# Substitutions in a nanobody against phosphoribosylanthranilate isomerase

The surface this nanobody covers is made almost entirely of loops, where an exposed tryptophan and proline lie among small polar residues and several positive charges. It belongs to N-(5'-phosphoribosyl)anthranilate isomerase from Flavobacteriaceae, an enzyme of tryptophan biosynthesis.

Target sequence: MKLKVCGMKYNPEEVAQLQPDYLGFIFWTPSSRFYDSDSIADVPKNIKKVGVFVDASIEGVFEKIETYELDGVQLHGNESPEFCRTLKEEFIPFRAQSRKKIATNSKEVSTAPDLTKLEIIKVFSIKNDFDFSVLSKYENVCDYFLFDTKGRLPGGNGYIFDWNILTDYPSTKPYFLSGGIGLDEVNSLRSFLDSPASKMCYAIDVNSKFESEPGLKKIQQLKEFKKLLSNNFQLKSDNS

Starting nanobody: EVQLVESGGGLVQAGGSLRLSCVASGIDDSLDFMAWYRQPPGNERDWVATIEDDGIRYADSVKGRFTVSRDNAKNTLYLQMNSLEPEDTATYYCWDEDDQIWGQGTLVTVSS

Predicted starting complex, target first:
Amino acid sequence: MKLKVCGMKYNPEEVAQLQPDYLGFIFWTPSSRFYDSDSIADVPKNIKKVGVFVDASIEGVFEKIETYELDGVQLHGNESPEFCRTLKEEFIPFRAQSRKKIATNSKEVSTAPDLTKLEIIKVFSIKNDFDFSVLSKYENVCDYFLFDTKGRLPGGNGYIFDWNILTDYPSTKPYFLSGGIGLDEVNSLRSFLDSPASKMCYAIDVNSKFESEPGLKKIQQLKEFKKLLSNNFQLKSDNS
Amino acid sequence: EVQLVESGGGLVQAGGSLRLSCVASGIDDSLDFMAWYRQPPGNERDWVATIEDDGIRYADSVKGRFTVSRDNAKNTLYLQMNSLEPEDTATYYCWDEDDQIWGQGTLVTVSS
């Protein structure tokens, strides 16, 4: 099981010390967690950097990938299967063109482009029901799904999402589980992860439940979360 | 089934104030992310303000003049608009991220 911590803004370096597998940086101006620093500094290369976008242009996405050296993109808006396909197919030519412009100084020693694969994550919001048939159009144009679980009981009825809706997940594509996950959800999350419903759950994505304010992560609470789920964050192939 | 209904628009003199409301109905969950947008006549829809669970953010053009708030018990989002300028003339829309839906809009006209 992988861990992603999204909404990096004020303390990404401190979060990186916890060795998550992914850090998420939001590039959507309306967000209170909008990442507006000129660079992403002091993040080890073993941690993947994911840019989060909402209905951005292809050009805008590529600009952020290049500026921040992103390893992946999370498409959190109404991006079509065609948008995802275009992003996937145009990334390699875009990367090669950018490196050609750098090499115009003639003294560059590299003779081959660095063709780093871009991970594409498409987000779907899940409430009390979800039509999983919509996923079929995205199967070949993204690497992961992310399920942003938002369905809660109304008003004072409780706010515990029932992840058992994912029992009906019809695909073999790995997904991120997201949406309101904090320390209070650990018992429910552990039950889900021990169930067949989590068969294709690749990663847990956390954000606001671990903050003192938007973009400022509570390091000790994240550390406790990892500790309480330490068995679930072990991969079967990882015997170290 | 989910609907957003804006109200409180109207004609106001420059320097005046209005309070807009957006009532959400048919919702079974909390409103985690809501926003106000506006569409000036003949122009594209522009972002105005966002309210998240614990975060509030404003476009530079309205910062200090507009205040967003919500009442979760009433499923209502508010936009308090002060020191209105003729450039604030627009149809104002609320938007809900969870359902990715828009309201029908409420017209605000600021006369000089």

Residues are numbered sequentially along each chain, with no antibody numbering scheme. Every structure and every change in binding here comes from a model's predictions, and none is measured.

At the start, the binder's CDR2 lies along the target loop from W28 to F34, while CDR3 reaches target W28, N78, K127 and K150. Each design makes substitutions in the parent sequence, meaning the best binder so far, and is compared with it.

1. What does R57K do to predicted binding? It impairs it severely. In CDR2, binder R57 hydrogen-bonds to the backbone of target T29 and S31 and rests against target S31, S32 and F34. With lysine, the model finds no reliable placement for the binder. The charge is unchanged, so the likely loss is arginine's flat guanidinium group, which can reach several hydrogen-bond acceptors at once.

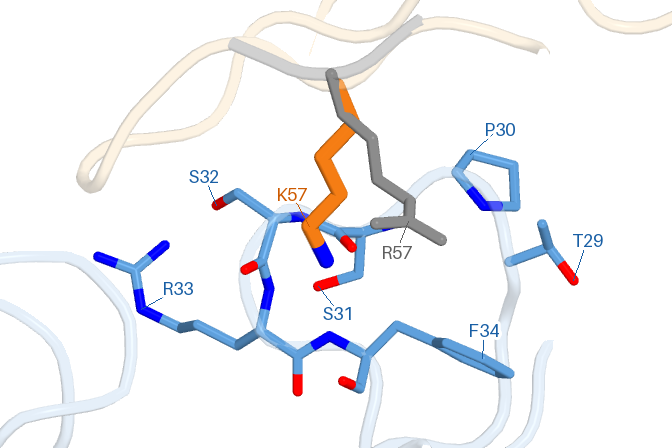
R57K is overlaid on the parent pose, with the old side chain gray, the new one orange and target residues T29 to F34 blue. Throughout, dashed lines are the polar contacts of just the one model drawn; only those that persist from model to model count as bonds in the text.

2. Consider E52R. Does it raise, lower or preserve modelled binding? It lowers it sharply. Binder E52, in CDR2, forms a salt bridge with target R33 and hydrogen-bonds to both the backbone and side chain of target S32. The variant has no dependable pose. Arginine presumably turns the attraction into repulsion and cannot accept hydrogen bonds as a carboxylate does.

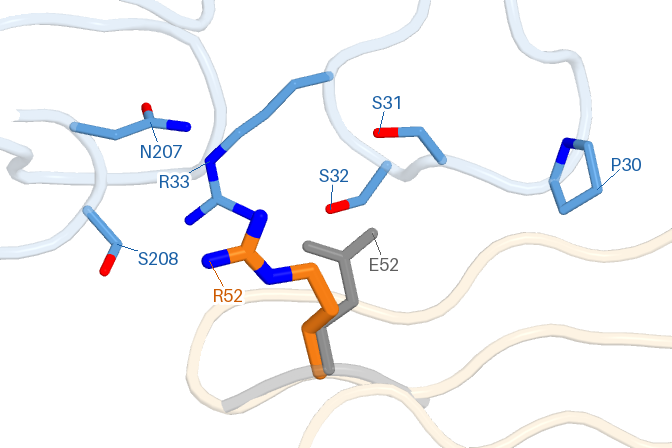
E52R is overlaid on the parent pose beside target S32 and R33.

3. How does G55V fare against the target compared with the parent sequence? It is predicted to fare far worse. Binder G55, in CDR2, only grazes target S32 and P214, yet valine leaves the complex uncertain. These contacts do not explain so large a loss. The turn may need a backbone shape that glycine adopts easily and branched valine resists.

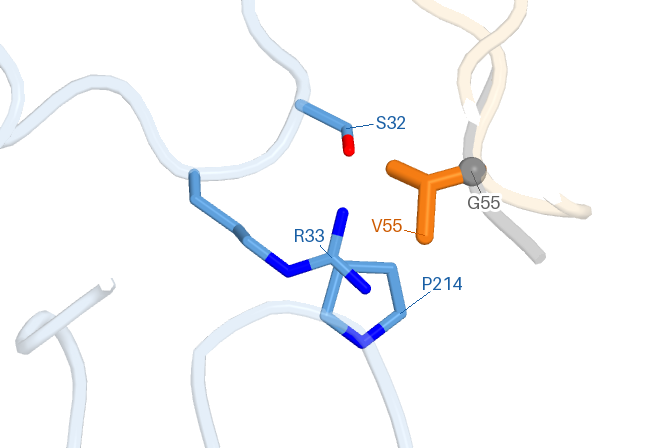
G55V is overlaid on the parent pose near target S32, R33 and P214.

4. Briefly, what is the computed effect of D29Y on binding? It improves it. In CDR1, binder D29 lies against target K127 and forms a salt bridge with it, whereas tyrosine only brushes that lysine. The contacts give no clear reason for the gain, though they suggest this salt bridge is dispensable. D29Y joins the parent sequence.

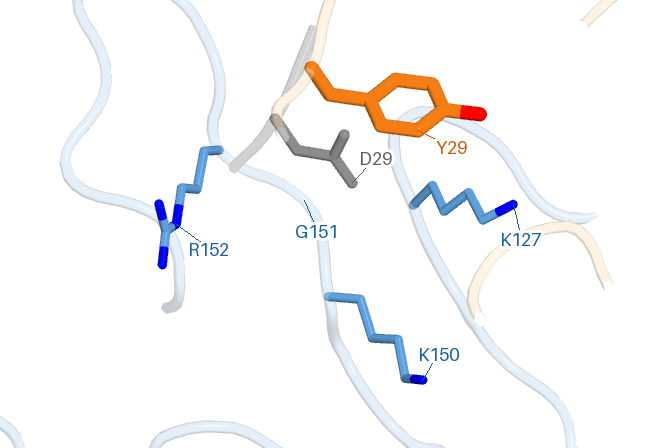
D29Y is shown with target K127, K150, G151 and R152.

5. Take F33D with D99N. Do they raise, lower or preserve predicted binding? They lower it greatly. Binder F33, in CDR1, sits against target W28, P30 and S31, and binder D99, in CDR3, pairs with the charge of target K127. The variant cannot be placed with confidence. Putting a charge against nonpolar rings and removing a salt bridge could each be costly, and this design cannot separate them.

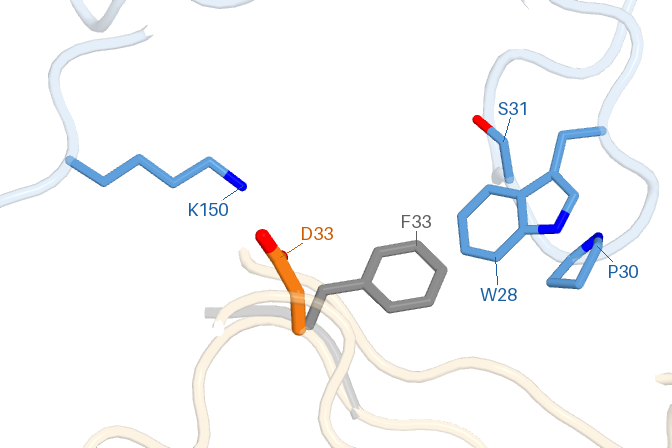
F33D is overlaid on the parent pose beside target W28, P30 and S31.

6. How does R57K fare now that the parent sequence carries Y29? It again fares far worse in the model. Binder R57 still bonds to the backbone of target T29 and S31 and leans on target F34, and lysine again yields no trustworthy complex. The change in CDR1 apparently does nothing to ease the need for arginine.

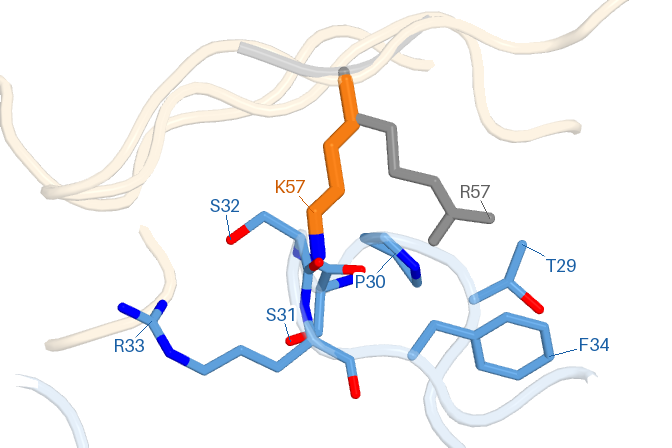
R57K is overlaid on the updated parent pose with target T29, S31 and F34.

7. What do D98S and D99N together do to predicted binding? They impair it severely. In CDR3, binder D98 forms a salt bridge with target K150 and bonds through its backbone to target K127, which also pairs with binder D99. With both acids neutralized, no convincing pose remains. The target lysines probably favor negative charge here, though neither substitution is tested alone.

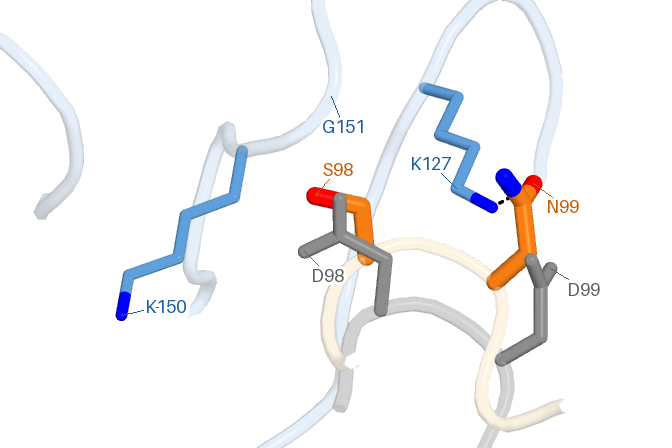
D98S and D99N are shown with target K127, K150 and G151.

8. Consider F33L with E97Q. Is modelled binding raised, lowered or preserved? It is raised. Binder L33 keeps phenylalanine's contact with target W28 but gives up target P30 and S31. In CDR3, binder E97 rests on target W28 and pairs with target K150, while glutamine only skims target W28, V54 and H76. Lighter contact does not explain the gain, although a smaller hydrophobe and a neutral amide may fit better around the tryptophan. Both substitutions are carried forward and share the credit.

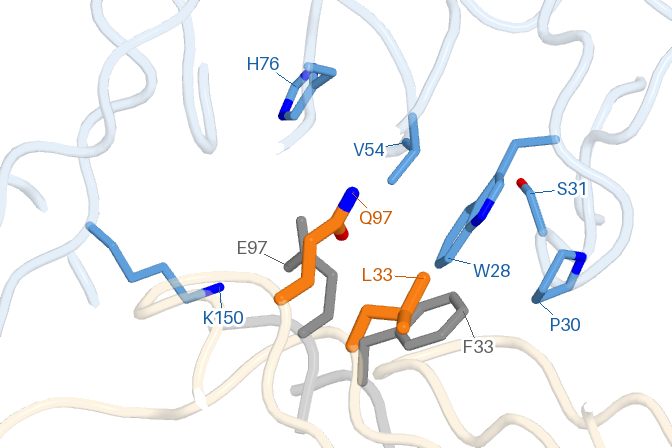
F33L and E97Q are shown with target W28, V54, H76 and K150.

9. How does the design with S30V and I56L compare with the parent sequence? It is predicted to fare about equally. Binder position 30, in CDR1, trades a faint contact with target K150 for one with target L153. Binder position 56, in CDR2, has no consistent target partner before or after. Both seem peripheral, and the parent sequence stays as it is.

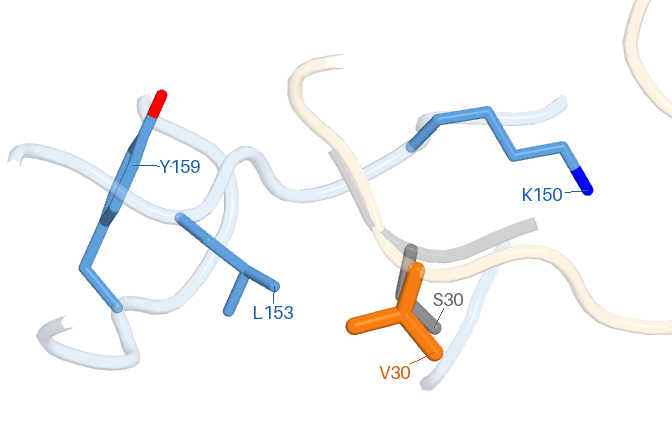
S30V is shown with target K150, L153 and Y159.

10. Briefly, how does L33R affect computed binding? It impairs it. Binder L33 lies against target W28, whereas arginine forms a salt bridge with target D148 and comes close to the positive target K150. Elsewhere, binder W47 loses contact with target T29, and binder D98 and Q100 lose hydrogen bonds to target K127 and H76, respectively. The new salt bridge apparently cannot repay the repulsion and the lost contacts.

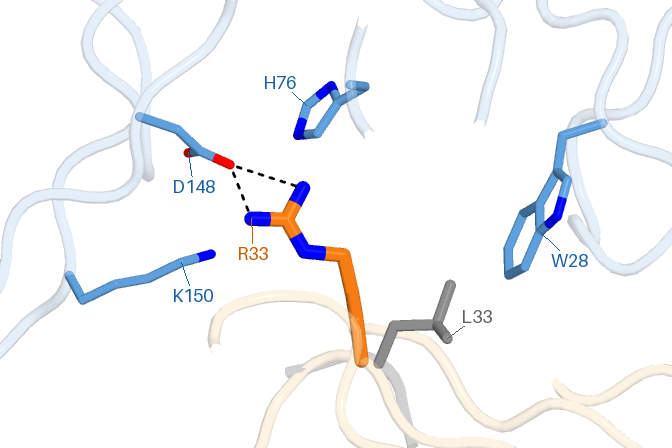
L33R is shown with target W28, H76, D148 and K150.

11. Take Y29E with L33W. Do they raise, lower or preserve predicted binding? They lower it sharply. In the parent sequence, binder Y29 now rests against target K127 and G151, and binder L33 against target W28. The variant has no reliable placement. Tryptophan may be too bulky, and glutamate may miss the packing of the tyrosine ring, but either could be responsible.

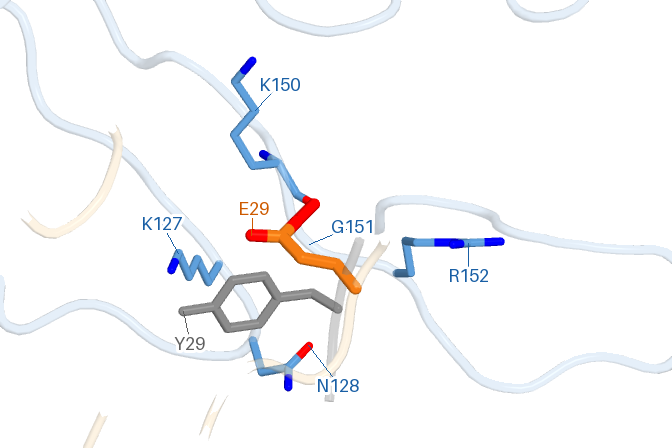
Y29E is shown with target K127, N128, G151 and R152.

12. How does the design with D32V and D98T fare against the target? It is predicted to fare worse than the parent sequence. In CDR1, binder D32 hardly reaches target K150, while valine settles against target K150 and G151. However, the backbone hydrogen bonds from binder D98 to target S125 and K127 disappear, leaving threonine in light contact with target S125 and G151. That loss plausibly outweighs the added packing, though the two substitutions are not separated.

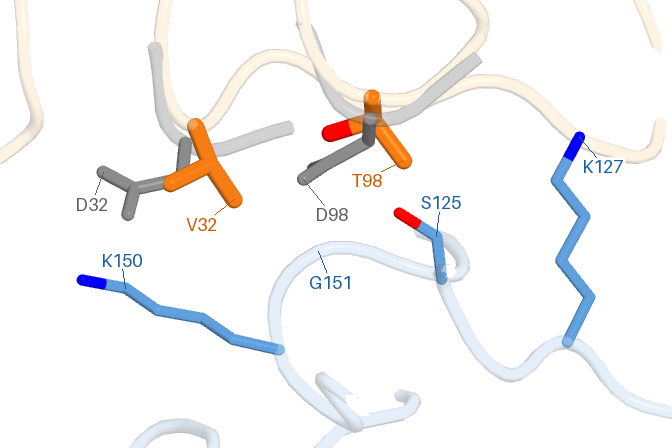
D32V and D98T are shown with target S125, K127, K150 and G151.

13. What does Q100K do to predicted binding? It improves it greatly. In CDR3, binder Q100 hydrogen-bonds to the backbone of target H76, G77 and N78. Lysine lies along target H76 and G77, bonds through its own backbone to target N78 and adds a hydrogen bond to target S125. Binder Q97 also gains packing against target W28 and a bond to the backbone of target H76, and binder D54 meets target P214, although binder D28 loses its bond to target N128. Lysine's long, flexible chain seems to let the wider interface settle more closely. Q100K is carried forward.

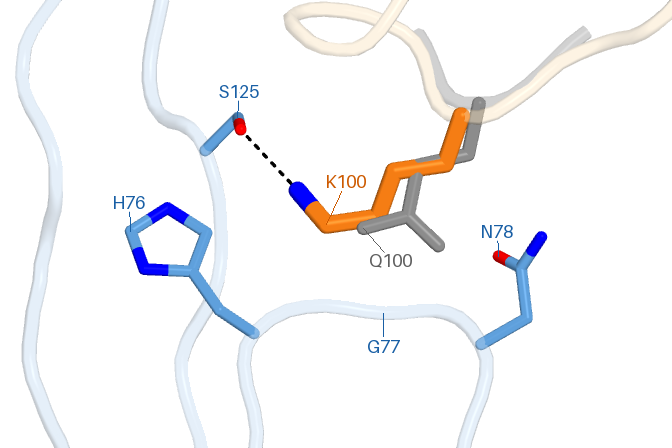
Q100K is shown with target H76, G77, N78 and S125.

14. Consider D28T. Does it raise, lower or preserve modelled binding? It lowers it. Binder position 28, in CDR1, only grazes target R152 with either side chain, so local contacts explain little. Binder D98 does lose its backbone hydrogen bond to target K127, which suggests an indirect effect on CDR3.

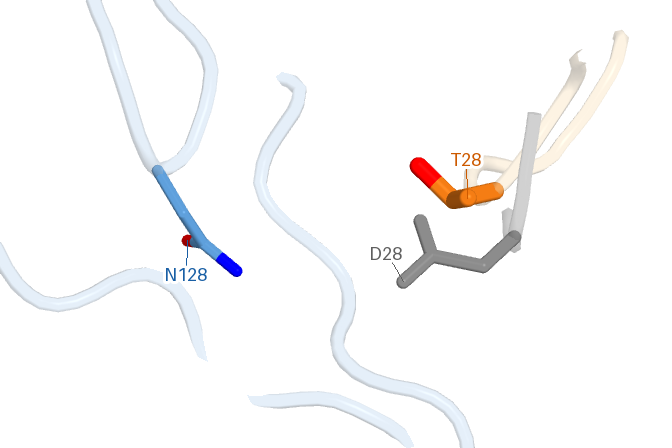
D28T is shown with target N128.

15. How does K100Y compare with the parent sequence? It fares worse in the model. Tyrosine hydrogen-bonds to target D55 and lies against target D55, G77 and N78, but lacks lysine's bond to target S125. Binder W47, D54 and Q97 also lose their packing against target T29, P214 and W28, respectively. The rigid ring may win its local contacts at the expense of the overall fit.

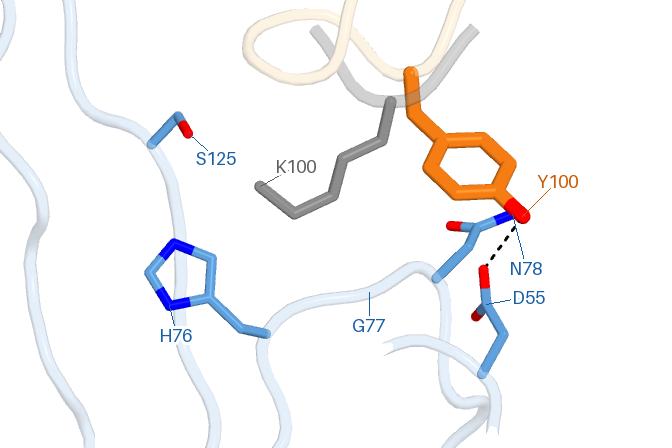
K100Y is shown with target D55, G77, N78 and S125.

16. Briefly, what do D28T and S30V together do to computed binding? They impair it. Binder D28 and S30 each brush target R152. After the substitutions, binder T28 skims target L153 and P154, while binder V30 rests on target P154 and forms a backbone-to-backbone hydrogen bond with target R152. As with D28T alone, binder D98 loses its backbone bond to target K127, and the new contacts appear not to compensate.

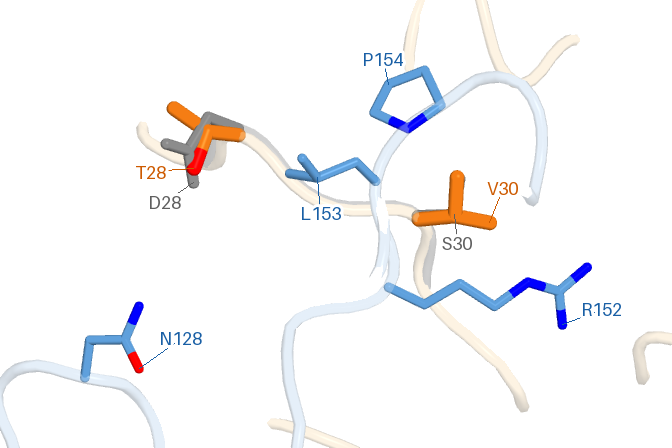
D28T and S30V are shown with target R152, L153 and P154.

The best overall is design 13, which carries D29Y, F33L, E97Q and Q100K. It has a confidently modelled interface and is predicted to bind far better than the starting nanobody.

Its sequence: EVQLVESGGGLVQAGGSLRLSCVASGIDYSLDLMAWYRQPPGNERDWVATIEDDGIRYADSVKGRFTVSRDNAKNTLYLQMNSLEPEDTATYYCWDQDDKIWGQGTLVTVSS

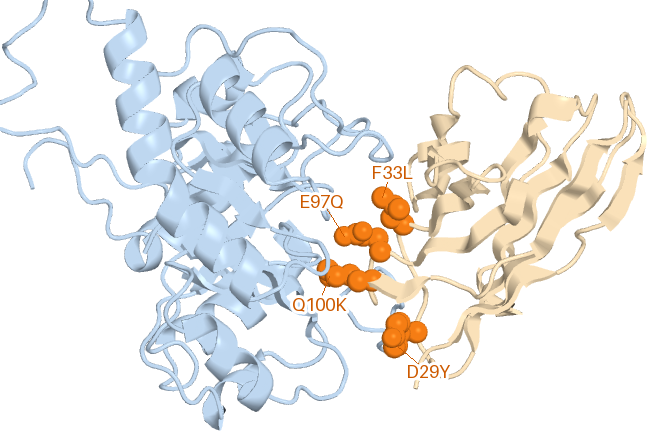
The final complex shows the target in pale blue and the binder in pale orange, with the side chains changed from the start as orange spheres.

Along the target loop from W28 to F34, the predictions favor keeping the original contacts. Binder E52 and D54 supply acids for target R33, binder R57 bonds to the loop's backbone, and binder W47 and T50 cover target P30. Around target W28, they favor uncharged neighbors, with binder W95 joined by L33 and Q97.

Near target K127 and K150, they favor binder D98 and D99, with tyrosine at binder position 29. The backbone bond from binder D98 to target K127 seems worth protecting, since several poorer designs lose it. At binder position 100, they favor lysine, which spans target H76, G77 and S125.

The predictions argue against reversing the charge of binder E52, replacing binder G55 with valine or binder R57 with lysine, and neutralizing binder D98 and D99 together. They also disfavor threonine at binder position 28, tyrosine in place of binder K100, and charge or possibly extra bulk at binder position 33. A new local contact is best judged by what happens to the rest of the interface.